Student: What is this target, and what am I starting from? I have the target sequence, and a starting antibody Fv with its VH and VL chains.
Target sequence: MRENTLLVVNTNVLFSFFGKSTTTRELIFLLSGRLISPKFAIEELYEHKNVIMKKARITPEDFESLISTLREHVMFVEEEFYAEFIPLALEITPDKDDVDFVALSLKINAPLWSNDKRLKEVDEIQVLTTKELLKILGIG
Starting binder, VH then VL: VH: EVHLVESGGALVKPGGSLKLSCAASGFTIENSYKSWVRQTPDKRLEWVATIDSLLKFIYYPDSVKGQFTISRDNAKNTLYLQMSSLKSEDTAMYYCSIVDSNNMDYWGQGTSVTVSS VL: DVLMTQTPLSLPVSLGDQASISCKSSQSLLLSEDYTNLEWYLQKPGQSPKLLVYKVSNRYSGVPDRFSGSGSGTDFTLKISRVEAEDLGTYYCFQNLFNPYAFGGGTKLEIK

Backbone model:
């Protein structure tokens, strides 16, 4: 039986992709083909485009280029894919903004890569911080 | 030469326990994708446990969660399946399936478990 | 739970015939444009299952080119262009995207 280990990536981790020379960016490249996220996470990146560009000191053209690169390394899925798990995710998730990521994690029984401390309290899923992920991979 | 050899299958009574072994030779299991699959008498195949190669996470279907425990001993190059509270529906041929770090797919010959009163 | 339905349950053939085996999932297995984890196994009589095809259409090492996999979403097919005696046995499809990971019920390829 061949491996299909996937890792769900939340929006806060995706925001870190736009920073130059970040550990998150290097991990996203290393884990290319194993990363999955709700498609609405792209919409959230665009909603915060100006904040991201200002903080990362990048141009609108750089932002679009980084989005295009991100789409090459992370699989973005439609809500229909995990929708049946949204009711359970609403019950167990502290922050409504994280419900789609938790629902996707439940649907495919995959760990959620997030640095949000509150998500580690959701016992129904496995939550990995960037630091924990580095330790497991033998990098950090 | 590469081999996977399962052992430990037996006839047990309902409620009993059994520990299966899968000994690997010709490759190292430490960074491999390791699974147990059972085949029931009607020839249906069922996945029962996995240790992934990347994150070392352990996965079970709900049907055996809390009943079966997958483990390994890297020094002995051996995969295990600890089974408890056995029921008649656990009667099957148990195979180990391992994908090594070179993406080579190996299956053992199976070990037979019969749960009968 | 994702149900994997194979048809036919039994497929009698003559040597040299083309054979076609269907596998249907109760939910789409398509994650992204080119990413679907669907596998095909052959279990010959008295043997363990052996991998034939992975990711829908990729033949495993040593598998003859008379085997071809195709499909998308919920509908998948394994074709054997010219059946040989060593192809006889039971064929299983398998998905490992959704827990529980699941095999199809099997299709027995046998001589008529």
């Amino acid at each position: 039986m061949r491996e299909n280990t996937l890792l769900v990536v939340n929006t806060n981790v995706l925001f870190s992709f736009f920073g130059k020379s970040t550990t998150t960016r290097e991990l996203i490249f290393l884990l290319s083909g194993r990363l999955i996220s709700p498609k609405f996470a792209i919409e959230e990146l665009y909603e915060h485009k100006n904040v991201i560009m200002k903080k990362a000191r990048i141009t609108p053209e750089d932002f679009e280029s980084l989005i295009s690169t991100l789409r090459e390394h992370v699989m973005f899925v439609e809500e229909e894919f995990y929708a049946e798990f949204i009711p359970l995710a609403l019950e167990i998730t502290p922050d409504k903004d994280d419900v789609d990521f938790v629902a996707l994690s439940l649907k495919i029984n995959a760990p959620l890569w997030s640095n949000d401390k509150r998500l580690k309290e959701v016992d129904e899923i496995q939550v990995l911080t960037t630091k924990e992920l580095l330790k497991i991979l033998g990098i950090g | 030469e590469v081999h996977l050899v399962e052992s430990g299958g037996a006839l047990v009574k309902p409620g009993g326990s059994l520990k299966l072994s899968c000994a690997a030779s010709g490759f190292t299991i430490e960074n491999s994708y390791k699974s147990w699959v059972r085949q029931t008498p009607d020839k249906r195949l069922e996945w029962v446990a996995t240790i992934d190669s990347l994150l070392k996470f352990i996965y079970y279907p709900d049907s055996v969660k809390g009943q079966f425990t997958i483990s390994r001993d890297n020094a002995k190059n051996t995969l295990y399946l600890q089974m408890s509270s056995l029921k008649s529906e656990d009667t099957a041929m148990y195979y180990c399936s391992i994908v090594d770090s070179n993406n080579m797919d190996y299956w053992g010959q199976g070990t037979s478990v019969t749960v009968s009163s | 739970d994702v149900l994997m339905t194979q048809t036919p349950l039994s497929l009698p053939v003559s040597l040299g015939d083309q054979a076609s085996i269907s596998c249907k999932s109760s939910q789409s297995l398509l994650l992204s444009e080119d990413y679907t984890n669907l596998e095909w196994y052959l279990q010959k009589p008295g043997q363990s299952p052996k991998l034939l095809v992975y990711k829908v259409s990729n033949r495993y090492s040593g598998v003859p080119d008379r085997f071809s996999g195709s499909g998308s979403g919920t509908d998948f097919t394994l074709k054997i262009s010219r059946v040989e005696a060593e192809d006889l046995g039971t064929y299983y499809c398998f998905q490992n995207l959704f827990n529980p990971y699941a095999f199809g019920g099997g299709t027995k390829l046998e001589i008529k």

Tutor: It's a PIN domain-containing protein from the archaeon Thermococcus; PIN domains are commonly RNA-cutting nucleases. Number each chain from its own first residue. Everything we'll discuss is computed, not measured: a model predicts each structure, and the effect of each mutation is inferred from how favorable the model finds the interface.

Student: Where does the antibody sit?

Tutor: In the model, mostly around the target's first few residues. Target M1 lies in a pocket lined by VH Y33, S35, V37 and W47 and by VL F94 and F103. Target R2 meets VL E39, L51 and Y54, while target E3 is held by VH S53. Further out, VH F57 reaches target P111, Q126 and L128, and VL L97 and F98 lie on a greasy patch around target F81. So the site mixes a deep greasy pocket, charged residues and a hydrophobic rim.

Student: Start at that rim, with VL F98L in CDR-L3. Does it cost us anything in binding to the target?

Tutor: No, it is predicted to gain binding, so F98L joins the baseline. F98 touches target F81, K107 and I108; L98 keeps the first two and gives up I108. Nearby, VL N99 gains a backbone-to-backbone hydrogen bond with target K107, and VL Y35 reaches target L6. My inference is that a smaller greasy side chain still suits this patch and lets its neighbors settle better.

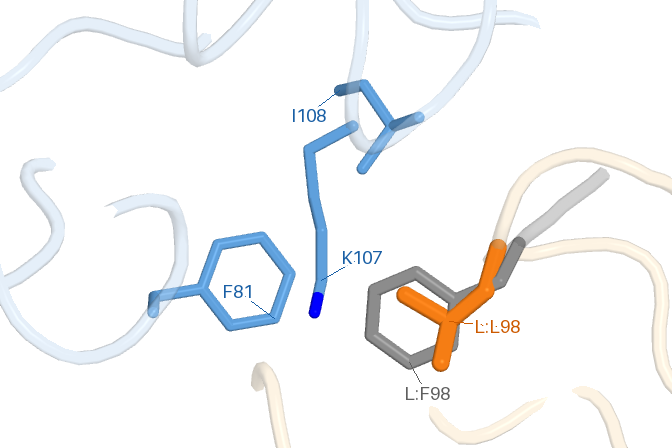
VL F98L near target F81, K107 and I108, with the old side chain in gray, the new one in orange and the target's residues in blue. In every panel, a dashed line is a polar contact in that particular model; some don't hold up in repeat predictions, and the text doesn't count them.

Student: Next, VL N96D, also in CDR-L3. My colleague thinks this variant binds more poorly than the baseline. Is that true?

Tutor: Your colleague is right, as far as the prediction goes: binding is weaker, and the baseline keeps N96. The N96 side chain hydrogen-bonds to the backbone of target R2, and its own backbone bonds to target N4. D96 bonds to N4 but loses the link to R2. Across the interface, VH S97 and D105 also lose their hydrogen bonds to the backbone of M1. The likely reason is that a charged acid can't stand in for the neutral amide here, though the two are nearly the same size.

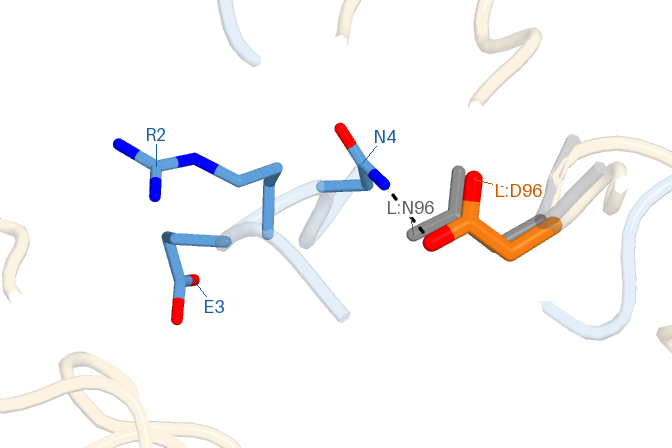
VL N96D beside target R2, E3 and N4.

Student: Consider a double candidate, VH L54F in CDR-H2 with VH D105N in CDR-H3. Does it raise, lower or preserve binding?

Tutor: It preserves binding, by prediction, and the baseline stays put. L54 touches target L31 and R34, and F54 adds target T5. At 105, aspartate and asparagine both hydrogen-bond to the backbone of M1. Elsewhere, VH S97 loses its own bond to that backbone. Since the mutations came together, one could be masking the other, so I wouldn't call either one neutral by itself.

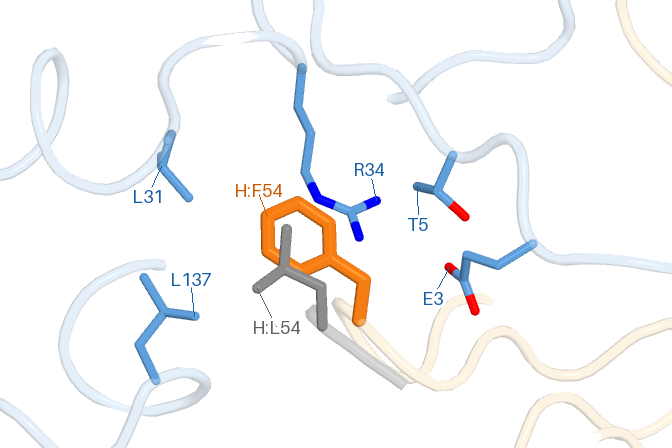
VH L54F near target E3, T5, L31, R34 and L137.

Student: Now the M1 pocket. Classify the effect of VH S35N, in CDR-H1, as increased, decreased or unchanged.

Tutor: Unchanged, according to the model, so S35 stays. Both side chains touch target M1. Asparagine is larger but still polar and uncharged, and the pocket seems to tolerate it. Some contacts shift elsewhere: VH S97 loses its hydrogen bond to the M1 backbone, while VL L97 gains contact with target F81.

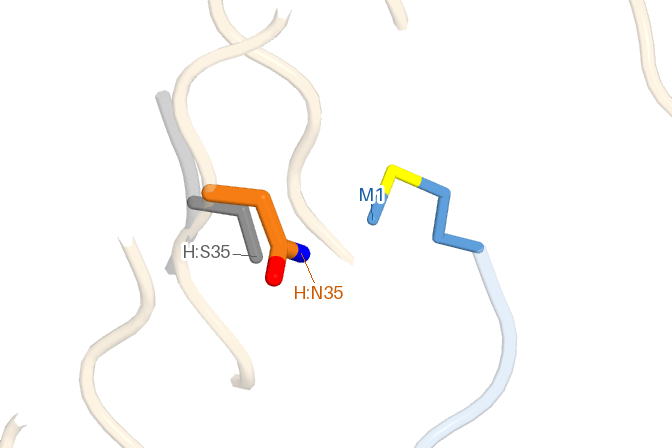
VH S35N against target M1.

Student: Rate VH Y59W, in CDR-H2, as positive, negative or null for affinity.

Tutor: Null, most likely, and the baseline is kept. Y59 touches target N109 and P111; W59 touches those plus A110 and Q126. The bigger aromatic ring covers more of the target, yet no predicted gain follows. The loss of a hydrogen bond from the VH L54 backbone to target E3 may offset it, but that's a guess.

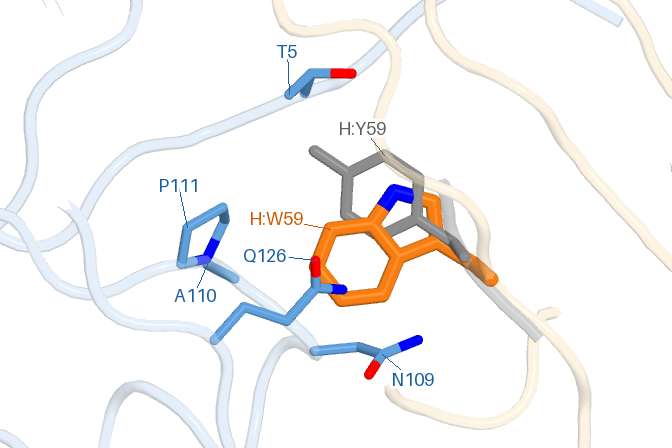
VH Y59W near target T5, N109, A110, P111 and Q126.

Student: What's the likely effect of VL E39W, in CDR-L1?

Tutor: Likely a loss in binding, so E39 remains. The E39 side chain touches target R2 and hydrogen-bonds to its backbone. W39 touches M1 and R2 but makes no such bond, and VH Y33 loses its contacts with both of those residues. An acid naturally suits a spot beside a positively charged arginine; a bulky, uncharged ring probably doesn't make up for it.

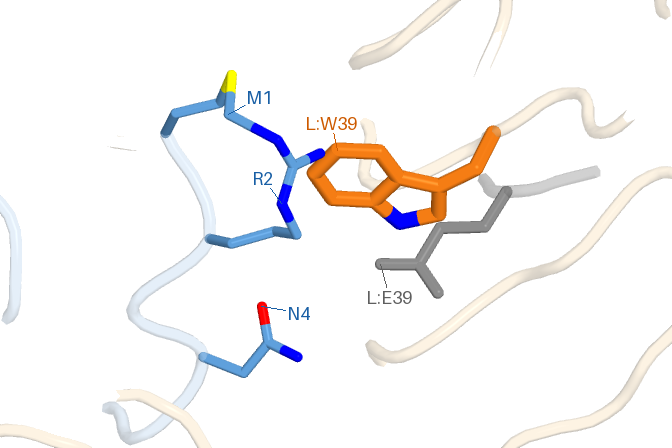
VL E39W near target M1, R2 and N4.

Student: Does VL L97M, in CDR-L3, cost us anything?

Tutor: Yes, some binding is predicted to be lost, and L97 stays. L97 has only light contact with target N4, L6, F81 and I108, and M97 keeps just N4 and I108. VH L54 and L55 pick up a few new contacts, without rescuing the result. Both side chains are greasy, and such slight contacts don't really explain the drop.

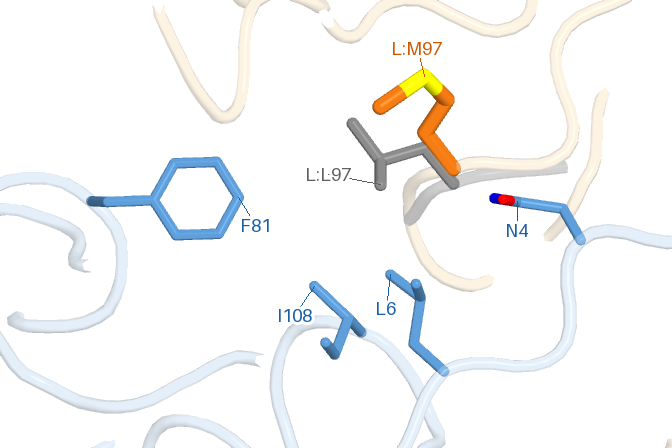
VL L97M near target N4, L6, F81 and I108.

Student: My colleague expects VL Y101F, in the same loop, to bind more poorly than the baseline too. Do you agree?

Tutor: No, binding is predicted to be comparable, and the baseline doesn't change. Y101 only grazes target I108 and N109, and F101 has no lasting contact with the target at all. The mutation removes just a hydroxyl, which makes no hydrogen bond to the target in this baseline, so a small effect is reasonable.

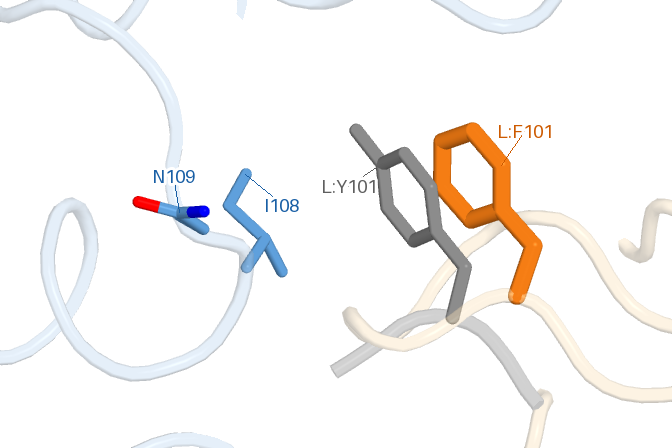
VL Y101F near target I108 and N109.

Student: Consider another pair, VH F57N in CDR-H2 with VH D105E in CDR-H3. Does it raise, lower or preserve binding?

Tutor: It is predicted to raise binding, and both mutations enter the baseline. F57 lies on target P111, Q126 and L128; N57 keeps P111 and hydrogen-bonds to Q126. E105 keeps the hydrogen bond to the M1 backbone that D105 makes, and adds contact with M1 and a salt bridge to target R2. Both changes look chemically sensible, polar beside polar and negative beside positive, but this candidate alone can't divide the credit.

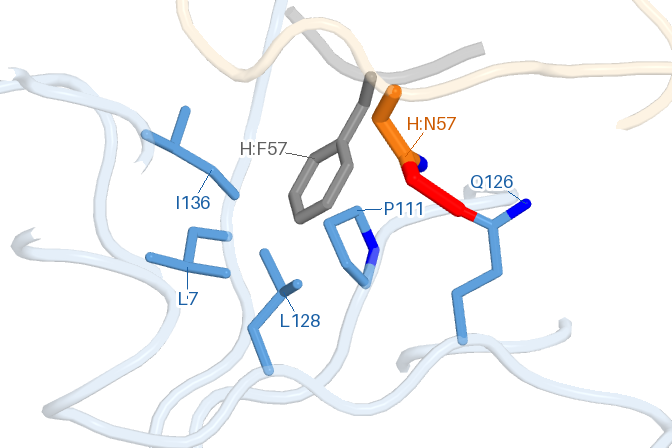
VH F57N near target L7, P111, Q126, L128 and I136.

Student: Against that new baseline, classify VH L55I plus VH N57F, both in CDR-H2: increased, decreased or unchanged?

Tutor: Decreased, in the model's view, so the baseline holds. I55 keeps L55's contacts with target T5 and L7 and adds I136. F57 touches P111 and Q126 but loses the hydrogen bond to Q126. That lost bond is a plausible factor, though the pair doesn't show which mutation does the harm.

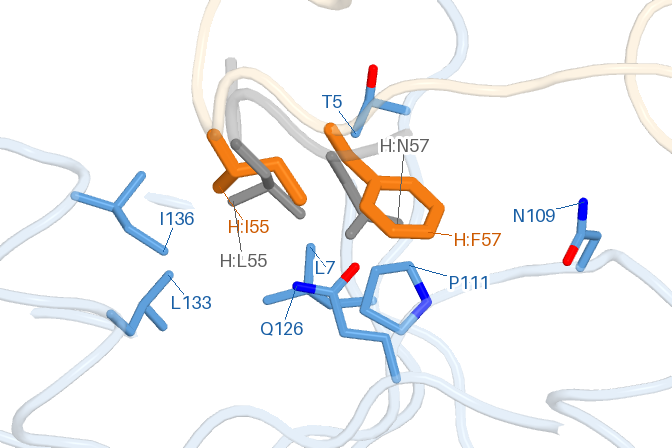
VH L55I and N57F near target T5, L7, N109, P111, Q126, L133 and I136.

Student: Rate VH E105K, in CDR-H3, as positive, negative or null for affinity.

Tutor: Negative, most likely, and E105 stays. K105 still touches target M1, but the hydrogen bond to the M1 backbone and the salt bridge to R2 are gone. The whole predicted pose moves, and VH Y33, S35 and V37 lose contact with M1. The simplest reading is charge: lysine puts a positive group where the target already has arginine.

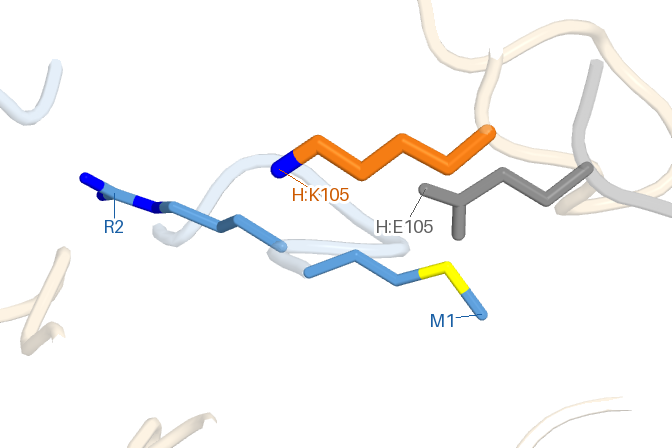
VH E105K near target M1 and R2.

Student: What's the likely effect of VL Y35W together with VL N37S, both in CDR-L1?

Tutor: Likely no real change, so neither is adopted. Y35 touches target L6 and M75 and hydrogen-bonds to the backbone of G33. W35 swaps that bond for one to target N4 and touches more residues, including R34. S37 hydrogen-bonds to N4, where N37 only touches it. The contacts look richer, but they don't tell us why the prediction stays level, and the two effects can't be separated.

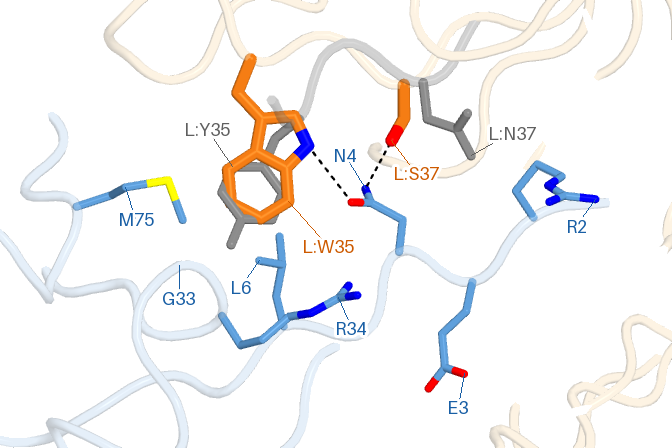
VL Y35W and N37S near target R2, E3, N4, L6, G33, R34 and M75.

Student: Does VH T50R with VH S53A, both in CDR-H2, cost us anything?

Tutor: Yes, predicted binding drops, and the baseline stays. T50 only grazes target M1, and R50 finds no lasting contact. S53 bonds to target E3 through both its backbone and its side chain; A53 keeps only the backbone bond. Alanine has no hydroxyl to replace the missing one, which may contribute, but the arginine could matter as well.

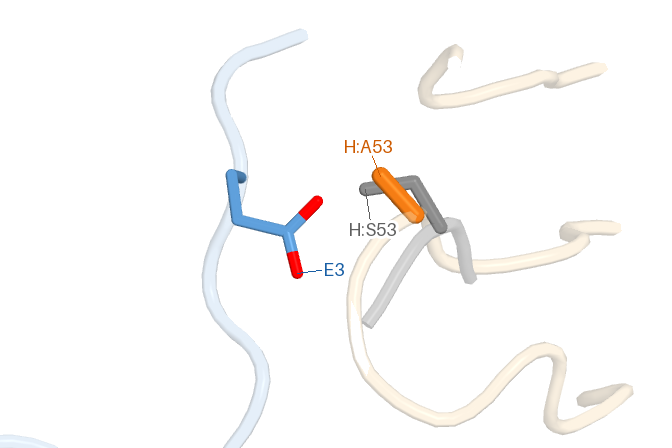
VH S53A beside target E3.

Student: My colleague says VH N57F, this time on its own, binds more poorly than the baseline. What's your opinion?

Tutor: Your colleague's view matches the prediction: binding is weaker, and N57 stays. F57 touches target P111, Q126, L128 and I136, more residues than N57 does, but it gives up the hydrogen bond to Q126. A polar side chain probably suits polar Q126 better than a greasy ring. This also isolates position 57: with E105 present, asparagine is favored over phenylalanine.

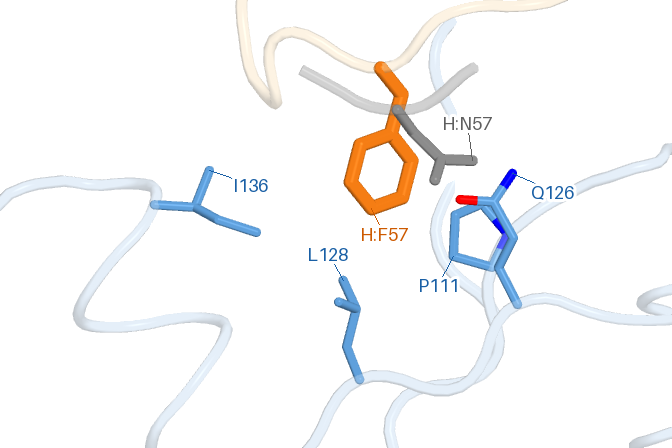
VH N57F near target P111, Q126, L128 and I136.

Student: Consider VH D52E, in CDR-H2. Does it raise, lower or preserve binding?

Tutor: It lowers predicted binding, so D52 is retained. Both acids sit near target E3, a like charge, and both touch target T5. E52 even adds a hydrogen bond to T5, while VH L54 loses its contact there. Glutamate is simply a longer acid, and the listed contacts don't account for the loss.

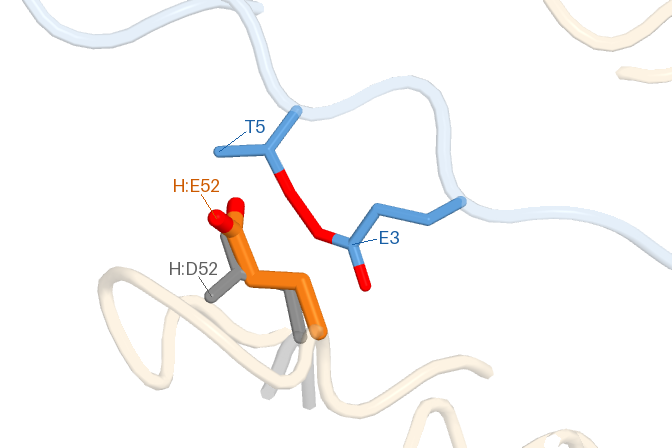
VH D52E near target E3 and T5.

Student: Classify VH L54I, in CDR-H2, as increased, decreased or unchanged.

Tutor: Increased, by prediction, and I54 enters the baseline. L54 touches target T5 and R34, and its backbone hydrogen-bonds to E3. I54 loses that bond but touches E3 as well as T5 and R34, and VH S97 regains its hydrogen bond to the M1 backbone. The two side chains are equally greasy and much the same size, so the contacts offer only a partial explanation.

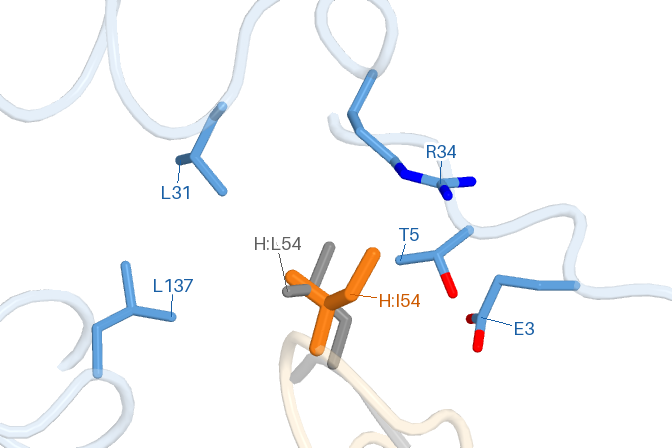
VH L54I near target E3, T5, L31, R34 and L137.

Student: So which design is best overall?

Tutor: That last one. It carries VL F98L and VH F57N, D105E and L54I, and it is predicted to be far better than the start, with a confidently modelled interface. Whether it really binds is unknown.
Final binder, VH then VL: VH: EVHLVESGGALVKPGGSLKLSCAASGFTIENSYKSWVRQTPDKRLEWVATIDSILKNIYYPDSVKGQFTISRDNAKNTLYLQMSSLKSEDTAMYYCSIVDSNNMEYWGQGTSVTVSS VL: DVLMTQTPLSLPVSLGDQASISCKSSQSLLLSEDYTNLEWYLQKPGQSPKLLVYKVSNRYSGVPDRFSGSGSGTDFTLKISRVEAEDLGTYYCFQNLLNPYAFGGGTKLEIK

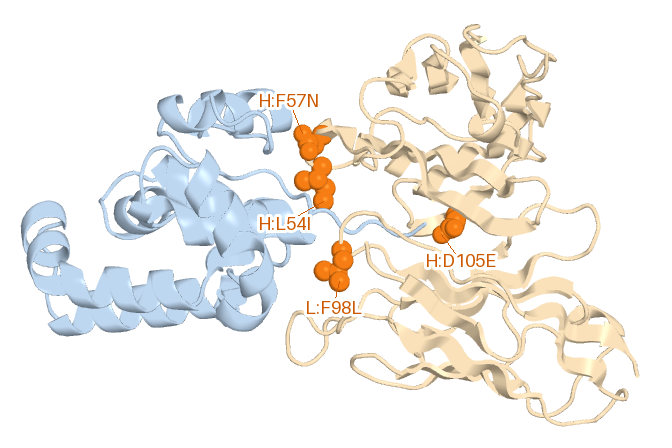
The whole final complex, with the target in pale blue, the binder in pale orange and the side chains that differ from the start as orange spheres.

Student: What does this target want from a binder?

Tutor: The predictions favor a firm hold on the target's first residues, M1 to T5. Beside R2, keep acids at VL 39 and VH 105: tryptophan at 39 and lysine at 105 both look worse, though glutamate's edge over aspartate at 105 was never isolated. Keep the neutral amide at VL N96, and the short acid at VH D52. Serine at VH 53 is the safer choice, with some doubt, because alanine came with another change.

On the greasy side, isoleucine is favored at VH 54, and leucine at VL 97 and 98. At VH 57, choose polar asparagine to meet Q126, not phenylalanine.

VH 35, VH 59 and VL 101 look tolerant of the single changes tried. Above all, avoid positive charge facing R2, and don't assume that a bigger side chain or a longer list of contacts means stronger predicted binding.